# Substitutions in an antibody Fv directed at a hemerythrin domain protein

The target was a hemerythrin HHE cation binding domain protein from Chrysiogenaceae, and the sequence used may represent a single domain of it. The site was a helical surface on which acidic and basic side chains lay beside a nonpolar patch of phenylalanine and alanine.

Target sequence: MALIQELIHDHKELFCLLDEVRQLGVGNETGRQKLMGAKKALLAHLEKEDRHLYPKLEQASRQDPRLGKIYSSFASEMDEISRFAVAFFEHPWEEKNRLDFARDFGKLYATLRQRISREESILYREFEKLST

Starting antibody Fv: VH: DVQLQESGPSLVKPSQTLSLTCSVTGDVNKINLLSWIRKFPGNRLEYMGFVFLGDFTFYNPSLKSRISITRDTSKNQYYLDLNSVTTEDTATYYCANLFRGYWGQGTLVTVSA VL: DIVLTQSPATLSVTPGNSVSLSCRASQSAYRYLHWYQQKSHESPRLLIKYASTLMSGIPSRFSGSGSGTDFTLSINSVETEDFGMYFCQQSVGAPLTFGGGTKLEIK

Predicted complex (target, then binder):
């Protein structure tokens, strides 16, 4: 219960950081620092899921193969998304590649939004069912 | 399950382009990110880069502009091109999805005159 | 680039004994540190992801621990099938990097 609320709050904070990056752009040090902050926020969030969410889902999946397929699919997809995100955050963006930044940022933003919507509507609901 | 298999030449001359294919079979929809990794003589592994969803690429800065990774979605194939090779590019080349633990069997490419 | 330093480079062990392999990162990898086994003429095999999560089908004698910069792979009661190369790999930075490896060999 408290974990899921915390995870949903993390999602909101991440998008706040991403919206700030969009407004500031990457032609300046402040925008680049906010971009690295978004990287740290994403990784801290993923670590929280890896430590507190997925182990309980994995344990429960031993008795429920349907749950096993769900949790495995979400975990693998997020790893792929996180590699995309880290490569994006660490790219040496400058004003001269502003158009490439906008294109790739849009792809990242849409990818994360779609993923997070599915987390909150599917994965987190399955976790809440495990509460006794 | 997903199977990955590398194919291409085993011998390439210096200054030529090394071109490899990774064929993906089985549950192909599980692969959104495909990586290339190489293992040099002496067991050193180097991450070369990836393509995500067919069009976002990341290349290791150590390879600079020599590398290109692409996908043909209709054939479930991924391609590695490495330009201007030297003998230092002699290695076993793997395609992989690292988090899921899917690796091809690897293909040894020797760069020699 | 995040440098992963594995030690020892070679570890000789009598089957039945336990061993620990070290991986040290040049900056924090949090828990995004993974362990692979590679035997001669085989592809790398993912043993442990996220520092401590054992992959399906990997014997329970394998375990991982650590976070931040110091990570350990432990093998309790080594079996003859365990001999080979072991690599750590980080996924917190771009590019992804591997350690130099530890060779586990029969004493």
């Amino acid at each position: 219960m408290a974990l899921i609320q915390e995870l949903i709050h993390d999602h909101k904070e991440l998008f706040c950081l991403l919206d700030e990056v969009r407004q500031l752009g990457v032609g300046n040090e402040t925008g680049r620092q906010k971009l690295m902050g978004a990287k740290k926020a994403l990784l801290a969030h993923l670590e929280k899921e890896d430590r507190h969410l997925y182990p309980k889902l994995e344990q429960a999946s031993r008795q429920d193969p349907r749950l096993g397929k769900i949790y495995s699919s979400f975990a693998s997809e997020m790893d792929e998304i996180s590699r995309f995100a880290v490569a994006f955050f660490e790219h040496p963006w400058e004003e001269k590649n502003r158009l490439d930044f906008a294109r790739d940022f849009g792809k990242l933003y849409a990818t994360l939004r779609q993923r997070i919507s599915r987390e909150e509507s599917i994965l987190y609901r399955e976790f809440e069912k495990l509460s006794t | 399950d997903v199977q990955l298999q590398e194919s291409g030449p085993s011998l390439v001359k210096p200054s030529q382009t090394l071109s490899l294919t990774c064929s993906v079979t089985g549950d192909v929809n599980k692969i959104n990110l495909l990586s290339w990794i190489r293992k040099f003589p002496g067991n050193r592994l180097e991450y070369m880069g990836f393509v995500f969803l067919g069009d976002f690429t990341f290349y290791n800065p150590s390879l600079k502009s020599r590398i290109s990774i692409t996908r043909d979605t209709s054939k479930n194939q991924y391609y590695l091109d490495l330009n201007s090779v030297t003998t230092e590019d002699t290695a076993t080349y793997y395609c992989a999805n690292l988090f899921r633990g899917y690796w091809g069997q690897g293909t040894l490419v020797t760069v020699s005159a | 680039d995040i440098v992963l330093t594995q030690s020892p480079a070679t570890l000789s062990v009598t089957p039945g004994n336990s061993v620990s392999l070290s991986c040290r990162a040049s900056q924090s990898a949090y828990r995004y540190l993974h362990w692979y086994q590679q035997k001669s003429h085989e592809s790398p095999r993912l043993l442990i992801k996220y520092a401590s999560t054992l992959m399906s089908g990997i014997p329970s004698r394998f375990s991982g621990s650590g976070s931040g910069t110091d990570f350990t792979l432990s093998i309790n009661s080594v079996e003859t099938e365990d001999f080979g190369m072991y690599f750590c790999q980080q996924s917190v930075g771009a590019p992804l990097t591997f350690g130099g490896g530890t060779k586990l060999e029969i004493k």

All structures were modelled, so every effect on binding described here is a prediction and not a measurement. Residues are numbered sequentially along each chain, not by an antibody scheme, and those of the binder are marked heavy or light.

## Heavy Leu98Val

Heavy Leu98, in CDR-H3, made no steady contact with the target in the starting design. In silico, shortening it to valine did not appreciably alter affinity, and the starting design was retained.

The valine also lacked a steady contact. Elsewhere, heavy Phe52 came to rest against target Ile81 and heavy Arg100 formed a salt bridge with target Glu80, but these additions brought no evident benefit.

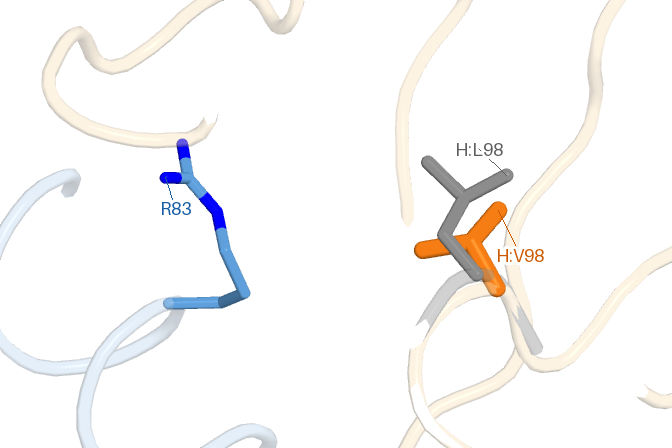
Heavy Leu98Val is shown with target Arg83, with the old side chain in gray, the new one in orange and the target residue in blue. The close-ups each come from a single predicted structure, whose polar contacts are dashed; the discussion ignores those that don't recur across predictions.

## Light Ala94Arg

Light Ala94, in CDR-L3, lay against target Ala87 and made a backbone hydrogen bond to target Glu90. With Ala94Arg, the binder was expected to bind far less tightly, and alanine was kept.

The mutant could not be placed reliably on the target, so its contacts were unknown. A long, charged side chain may simply not fit where a methyl group had sat close to the helix.

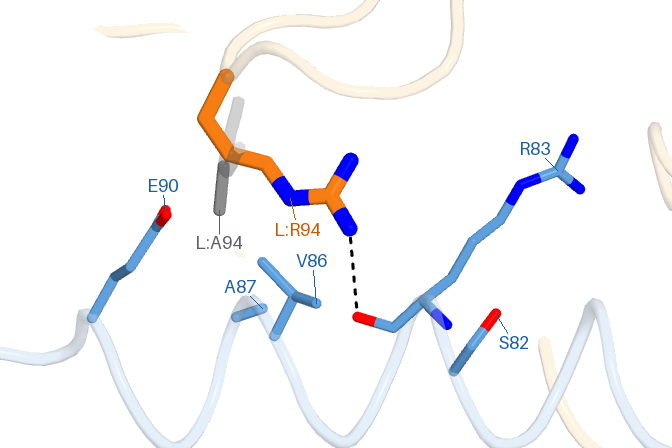
Light Ala94Arg is shown with target Ser82, Arg83, Val86, Ala87 and Glu90.

## Heavy Phe99Asp

Heavy Phe99, in CDR-H3, rested against target Asp79. When aspartate was introduced, the predicted complex was about as tight as before, and the substitution was not adopted.

The aspartate contacted target Asp79 and Glu80 and formed a salt bridge with target Arg83. Light Val92 gained a backbone hydrogen bond to target Lys39, while heavy Leu33 lost its own to target Glu80. The new charge pair may have been offset by that loss and by the cost of placing a carboxylate beside acidic residues.

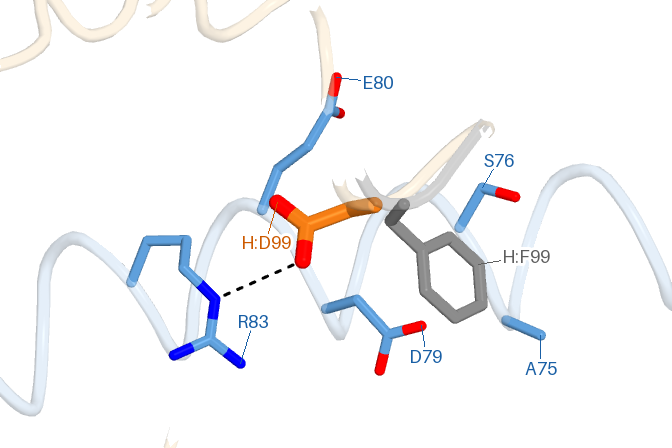
Heavy Phe99Asp is shown with target Ala75, Ser76, Asp79, Glu80 and Arg83.

## Light Tyr32Arg

Light Tyr32, in CDR-L1, leaned on target Leu43 and hydrogen-bonded to the backbone of target Leu43 and Glu47. The Tyr32Arg variant gained predicted affinity and became the best design so far.

The arginine lay against target Leu46 and formed salt bridges with target Asp50 and Asp79. Heavy Phe99 also gained contact with target Arg83, as did light Arg31 with target Arg51, while heavy Phe50 lost contact with target Phe84. The likely source of the gain was charge complementarity, since a long, positive side chain could reach carboxylates that the tyrosine had not engaged.

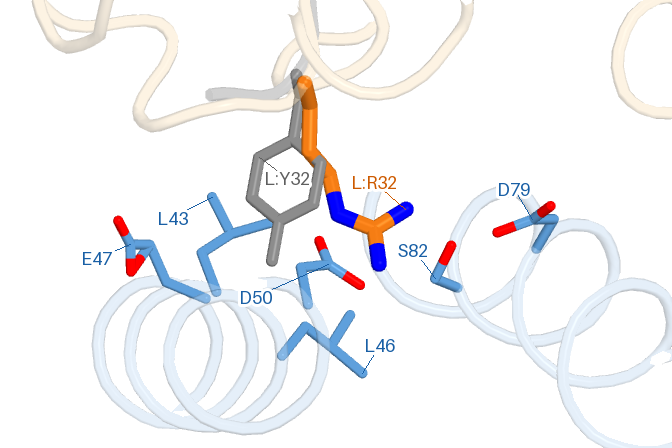
Light Tyr32Arg is shown with target Leu43, Leu46, Glu47, Asp50, Asp79 and Ser82.

## Heavy Gly54Asn

Heavy Gly54, in CDR-H2, had no stable contact with the target. With asparagine in its place, the target was predicted to be engaged better than by the best design so far, and the substitution was carried forward with light Tyr32Arg.

The asparagine packed against target Lys107 and made a backbone hydrogen bond to it, while the salt bridge from heavy Asp55 to that lysine disappeared. Heavy Phe50 regained target Phe84, and heavy Phe52 reached target Ile81. The new contacts and a closer fit of the loop to the nonpolar patch probably outweighed the lost charge pair.

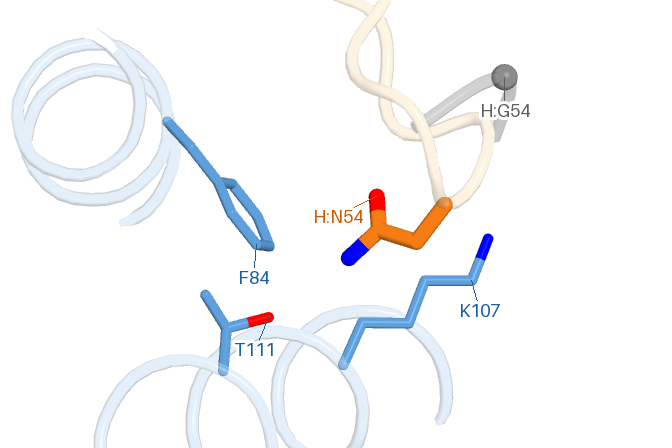
Heavy Gly54Asn is shown with target Phe84, Lys107 and Thr111, with the old binder laid onto the new pose.

## Light Tyr50Phe

Light Tyr50, in CDR-L2, both touched target Asp79 and hydrogen-bonded to it. In silico, removing its hydroxyl by substitution with phenylalanine left affinity essentially unaltered, and tyrosine was retained.

The phenylalanine kept the packing and lost the hydrogen bond. That bond apparently contributed little net energy, as is common when water can satisfy the same polar groups.

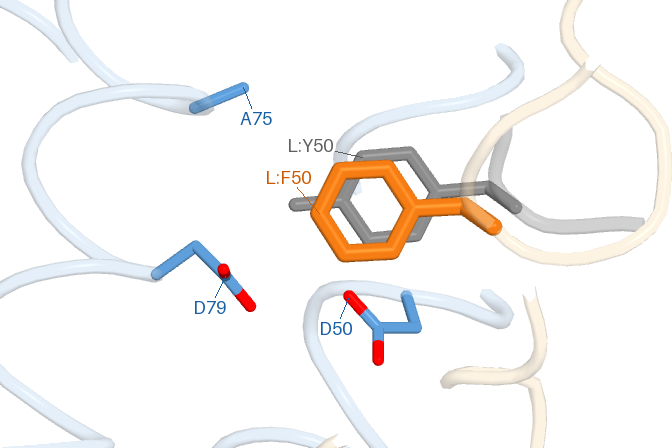
Light Tyr50Phe is shown with target Asp50, Ala75 and Asp79.

## Heavy Phe56Tyr

Heavy Phe56, in CDR-H2, sat against target Phe84, Ala87, Phe88 and Asp104. With Phe56Tyr, the binder was expected to bind about as tightly, and the best design so far was unchanged.

The tyrosine preserved these contacts and added a hydrogen bond to the backbone of target Phe88. The ring common to both residues seemed to supply what mattered at this position.

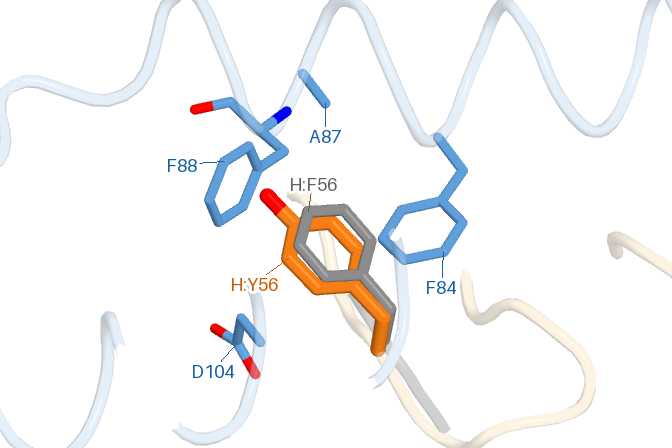
Heavy Phe56Tyr is shown with target Phe84, Ala87, Phe88 and Asp104.

## Light Leu96Phe

Light Leu96, in CDR-L3, was in contact with target Arg83. When phenylalanine was introduced, the modelled complex was tighter, and this mutant became the best design so far.

The ring contacted the same arginine, but the surrounding interface shifted. Heavy Phe99 gained packing against target Ala75 and Ser76, and heavy Arg100 hydrogen-bonded to that serine. Light Arg32 lost its salt bridge with target Asp79, and light Ser91 and Gly93 lost backbone hydrogen bonds to target Arg83. An aromatic face can interact favorably with a guanidinium group, although the gain might equally have come from the altered seating of CDR-H3.

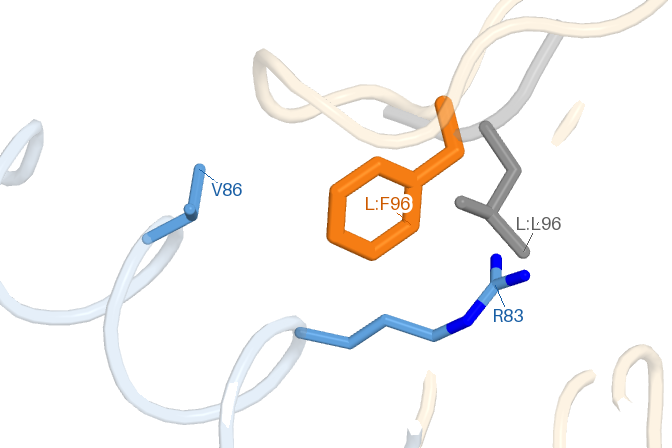
Light Leu96Phe is shown with target Arg83 and Val86.

## Heavy Asn32Gly

Heavy Asn32, in CDR-H1, lay against target Glu80 and hydrogen-bonded to it through both backbone and side chain. The Asn32Gly variant roughly kept its predicted affinity and was not carried forward.

Only the backbone hydrogen bond survived. The side chain may have been dispensable because other groups, such as heavy Leu33 and Asn97, also engaged this glutamate.

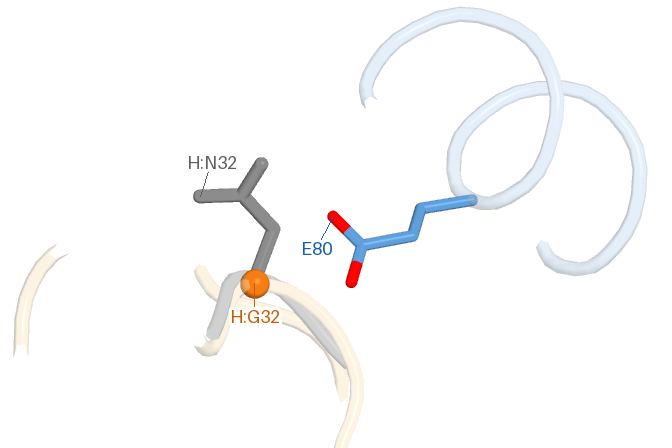
Heavy Asn32Gly is shown with target Glu80.

## Heavy Phe58Val

Heavy Phe58, in CDR-H2, rested on target Ala87. With valine in place, computed binding was weaker than for the best design so far, and phenylalanine was kept.

The valine still touched target Ala87, but heavy Phe50 lost its contact with target Arg83. The large ring probably covered the surface more fully, or supported heavy Phe50 in a way that a short, branched side chain could not.

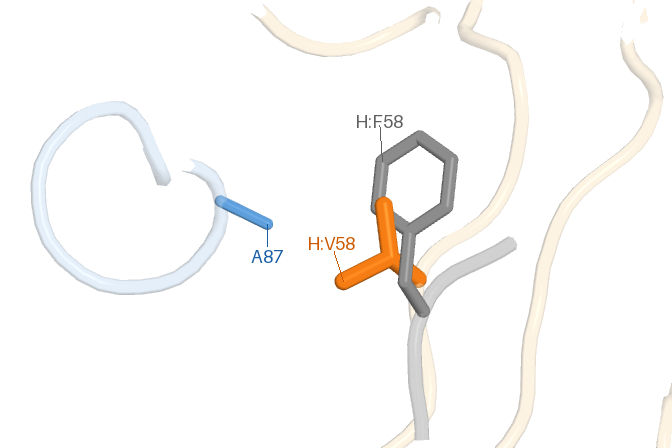
Heavy Phe58Val is shown with target Ala87.

## Light Tyr30Ser

In the best design so far, light Tyr30 of CDR-L1 lay across target Leu43 and Glu47. In silico, Tyr30Ser had no clear effect on affinity, and it was set aside.

The serine only grazed target Glu47. That the ring could be removed without evident cost suggested that its packing contributed little.

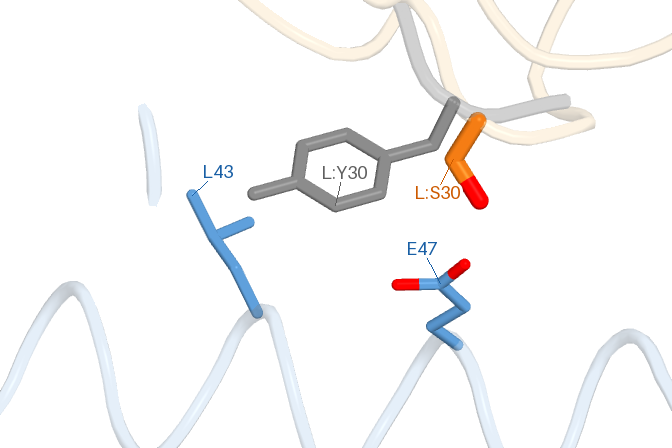
Light Tyr30Ser is shown with target Leu43 and Glu47.

## Heavy Phe58Tyr

Heavy Phe58, still resting on target Ala87, was next replaced by tyrosine. The binder was expected to bind about as tightly as before, so phenylalanine remained.

The tyrosine kept the contact with target Ala87, and no contacts were lost elsewhere. Taken with the valine mutant, this pointed to a preference for a large aromatic side chain, with or without a hydroxyl.

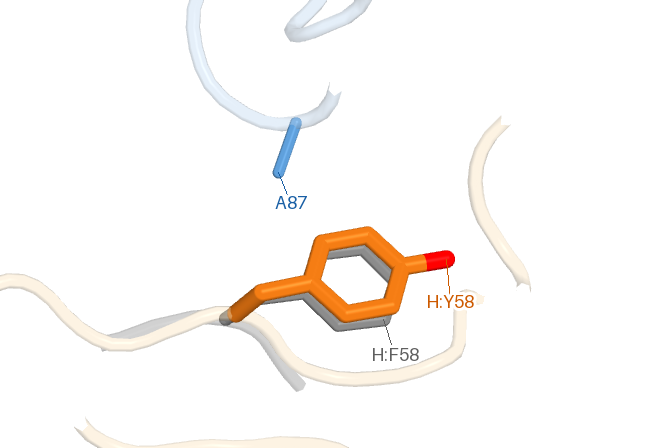
Heavy Phe58Tyr is shown with target Ala87.

## Light Val92Arg

Light Val92, in CDR-L3, by now made only glancing contact with target Lys39, Val86 and Glu90. When arginine was introduced, the predicted strength of the complex was little different, and valine was retained.

The arginine settled against target Leu43 but formed no salt bridge. There appeared to be room for a long side chain here, but without an acidic partner its charge presumably added little.

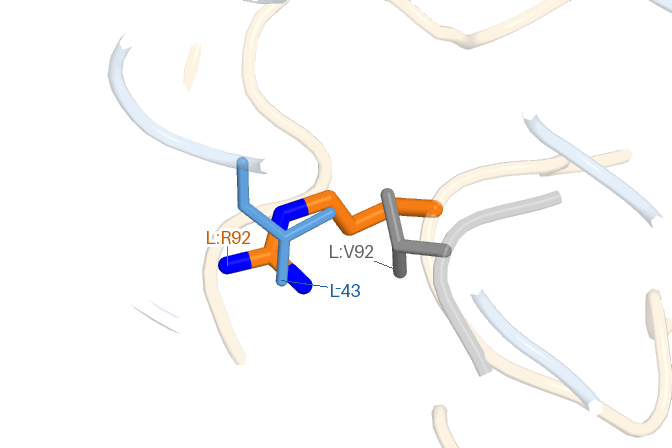
Light Val92Arg is shown with target Leu43.

## Heavy Phe56Tyr in the light Leu96Phe background

Heavy Phe56Tyr was made again, now in the design carrying light Phe96, where heavy Phe56 still contacted target Phe84, Ala87, Phe88 and Asp104. The variant kept about the same computed affinity and was not adopted.

The tyrosine packed against the same residues, this time without the hydrogen bond to the backbone of target Phe88. Similar outcomes with and without that bond supported the inference that the hydroxyl was incidental.

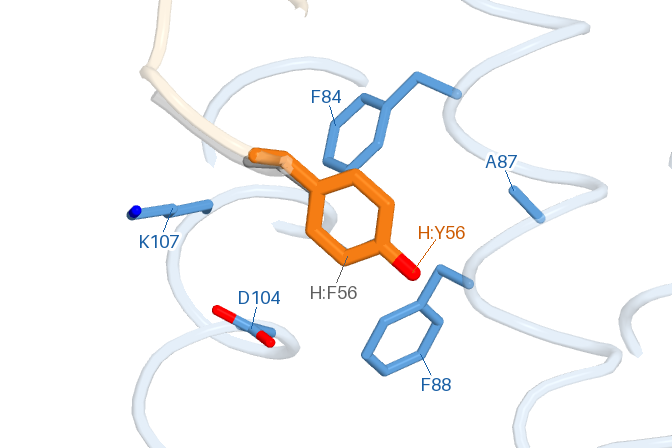
Heavy Phe56Tyr is shown with target Phe84, Ala87, Phe88, Asp104 and Lys107.

## Light Tyr32Arg + heavy Gly54Asn + light Leu96Phe

The best design overall combined light Tyr32Arg + heavy Gly54Asn + light Leu96Phe. It was predicted to bind far better than the starting Fv, and its interface was modelled with confidence.

Final sequence: VH: DVQLQESGPSLVKPSQTLSLTCSVTGDVNKINLLSWIRKFPGNRLEYMGFVFLNDFTFYNPSLKSRISITRDTSKNQYYLDLNSVTTEDTATYYCANLFRGYWGQGTLVTVSA VL: DIVLTQSPATLSVTPGNSVSLSCRASQSAYRRLHWYQQKSHESPRLLIKYASTLMSGIPSRFSGSGSGTDFTLSINSVETEDFGMYFCQQSVGAPFTFGGGTKLEIK

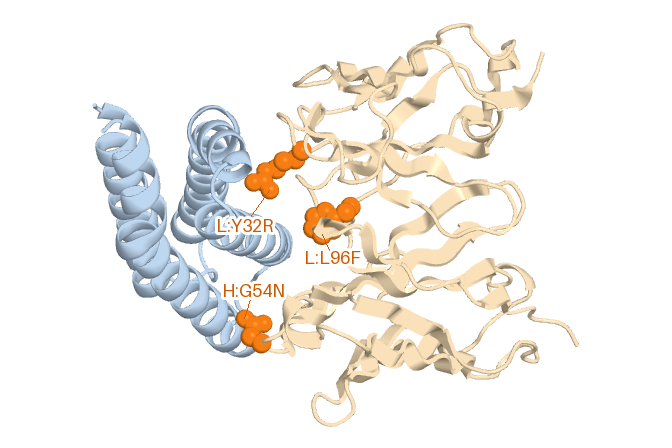
The whole final complex is shown with the target in pale blue, the binder in pale orange and the side chains that differ from the start as orange spheres.

## What the predictions favor at this site

The predictions favored aromatic cover of the patch around target Phe84, Ala87 and Phe88, supplied by heavy Phe50, Phe52, Phe56 and Phe58. Tyrosine served equally well at heavy 56 and 58. Beside this cluster, asparagine was preferred to glycine at heavy 54, where it reached target Phe84 and Lys107. Target Glu80 was held by hydrogen bonds from heavy Asn32, Leu33 and Asn97, although the side chain of heavy Asn32 was dispensable.

On the light chain, the models favored arginine at position 32, which in the final design paired with target Asp50 and hydrogen-bonded to target Ser82. They also favored phenylalanine at light 96, against target Arg83, and retention of the small alanine at light 94, against target Ala87.

The substitutions to avoid, by these predictions, were a bulky, charged arginine at light 94 and a small valine in place of the ring at heavy 58. Heavy 98 and 99 and light 30, 50 and 92 tolerated the replacements tried but gained nothing from them. An added hydrogen bond or salt bridge was not enough in itself, and each retained substitution gave up some polar contact while improving predicted binding.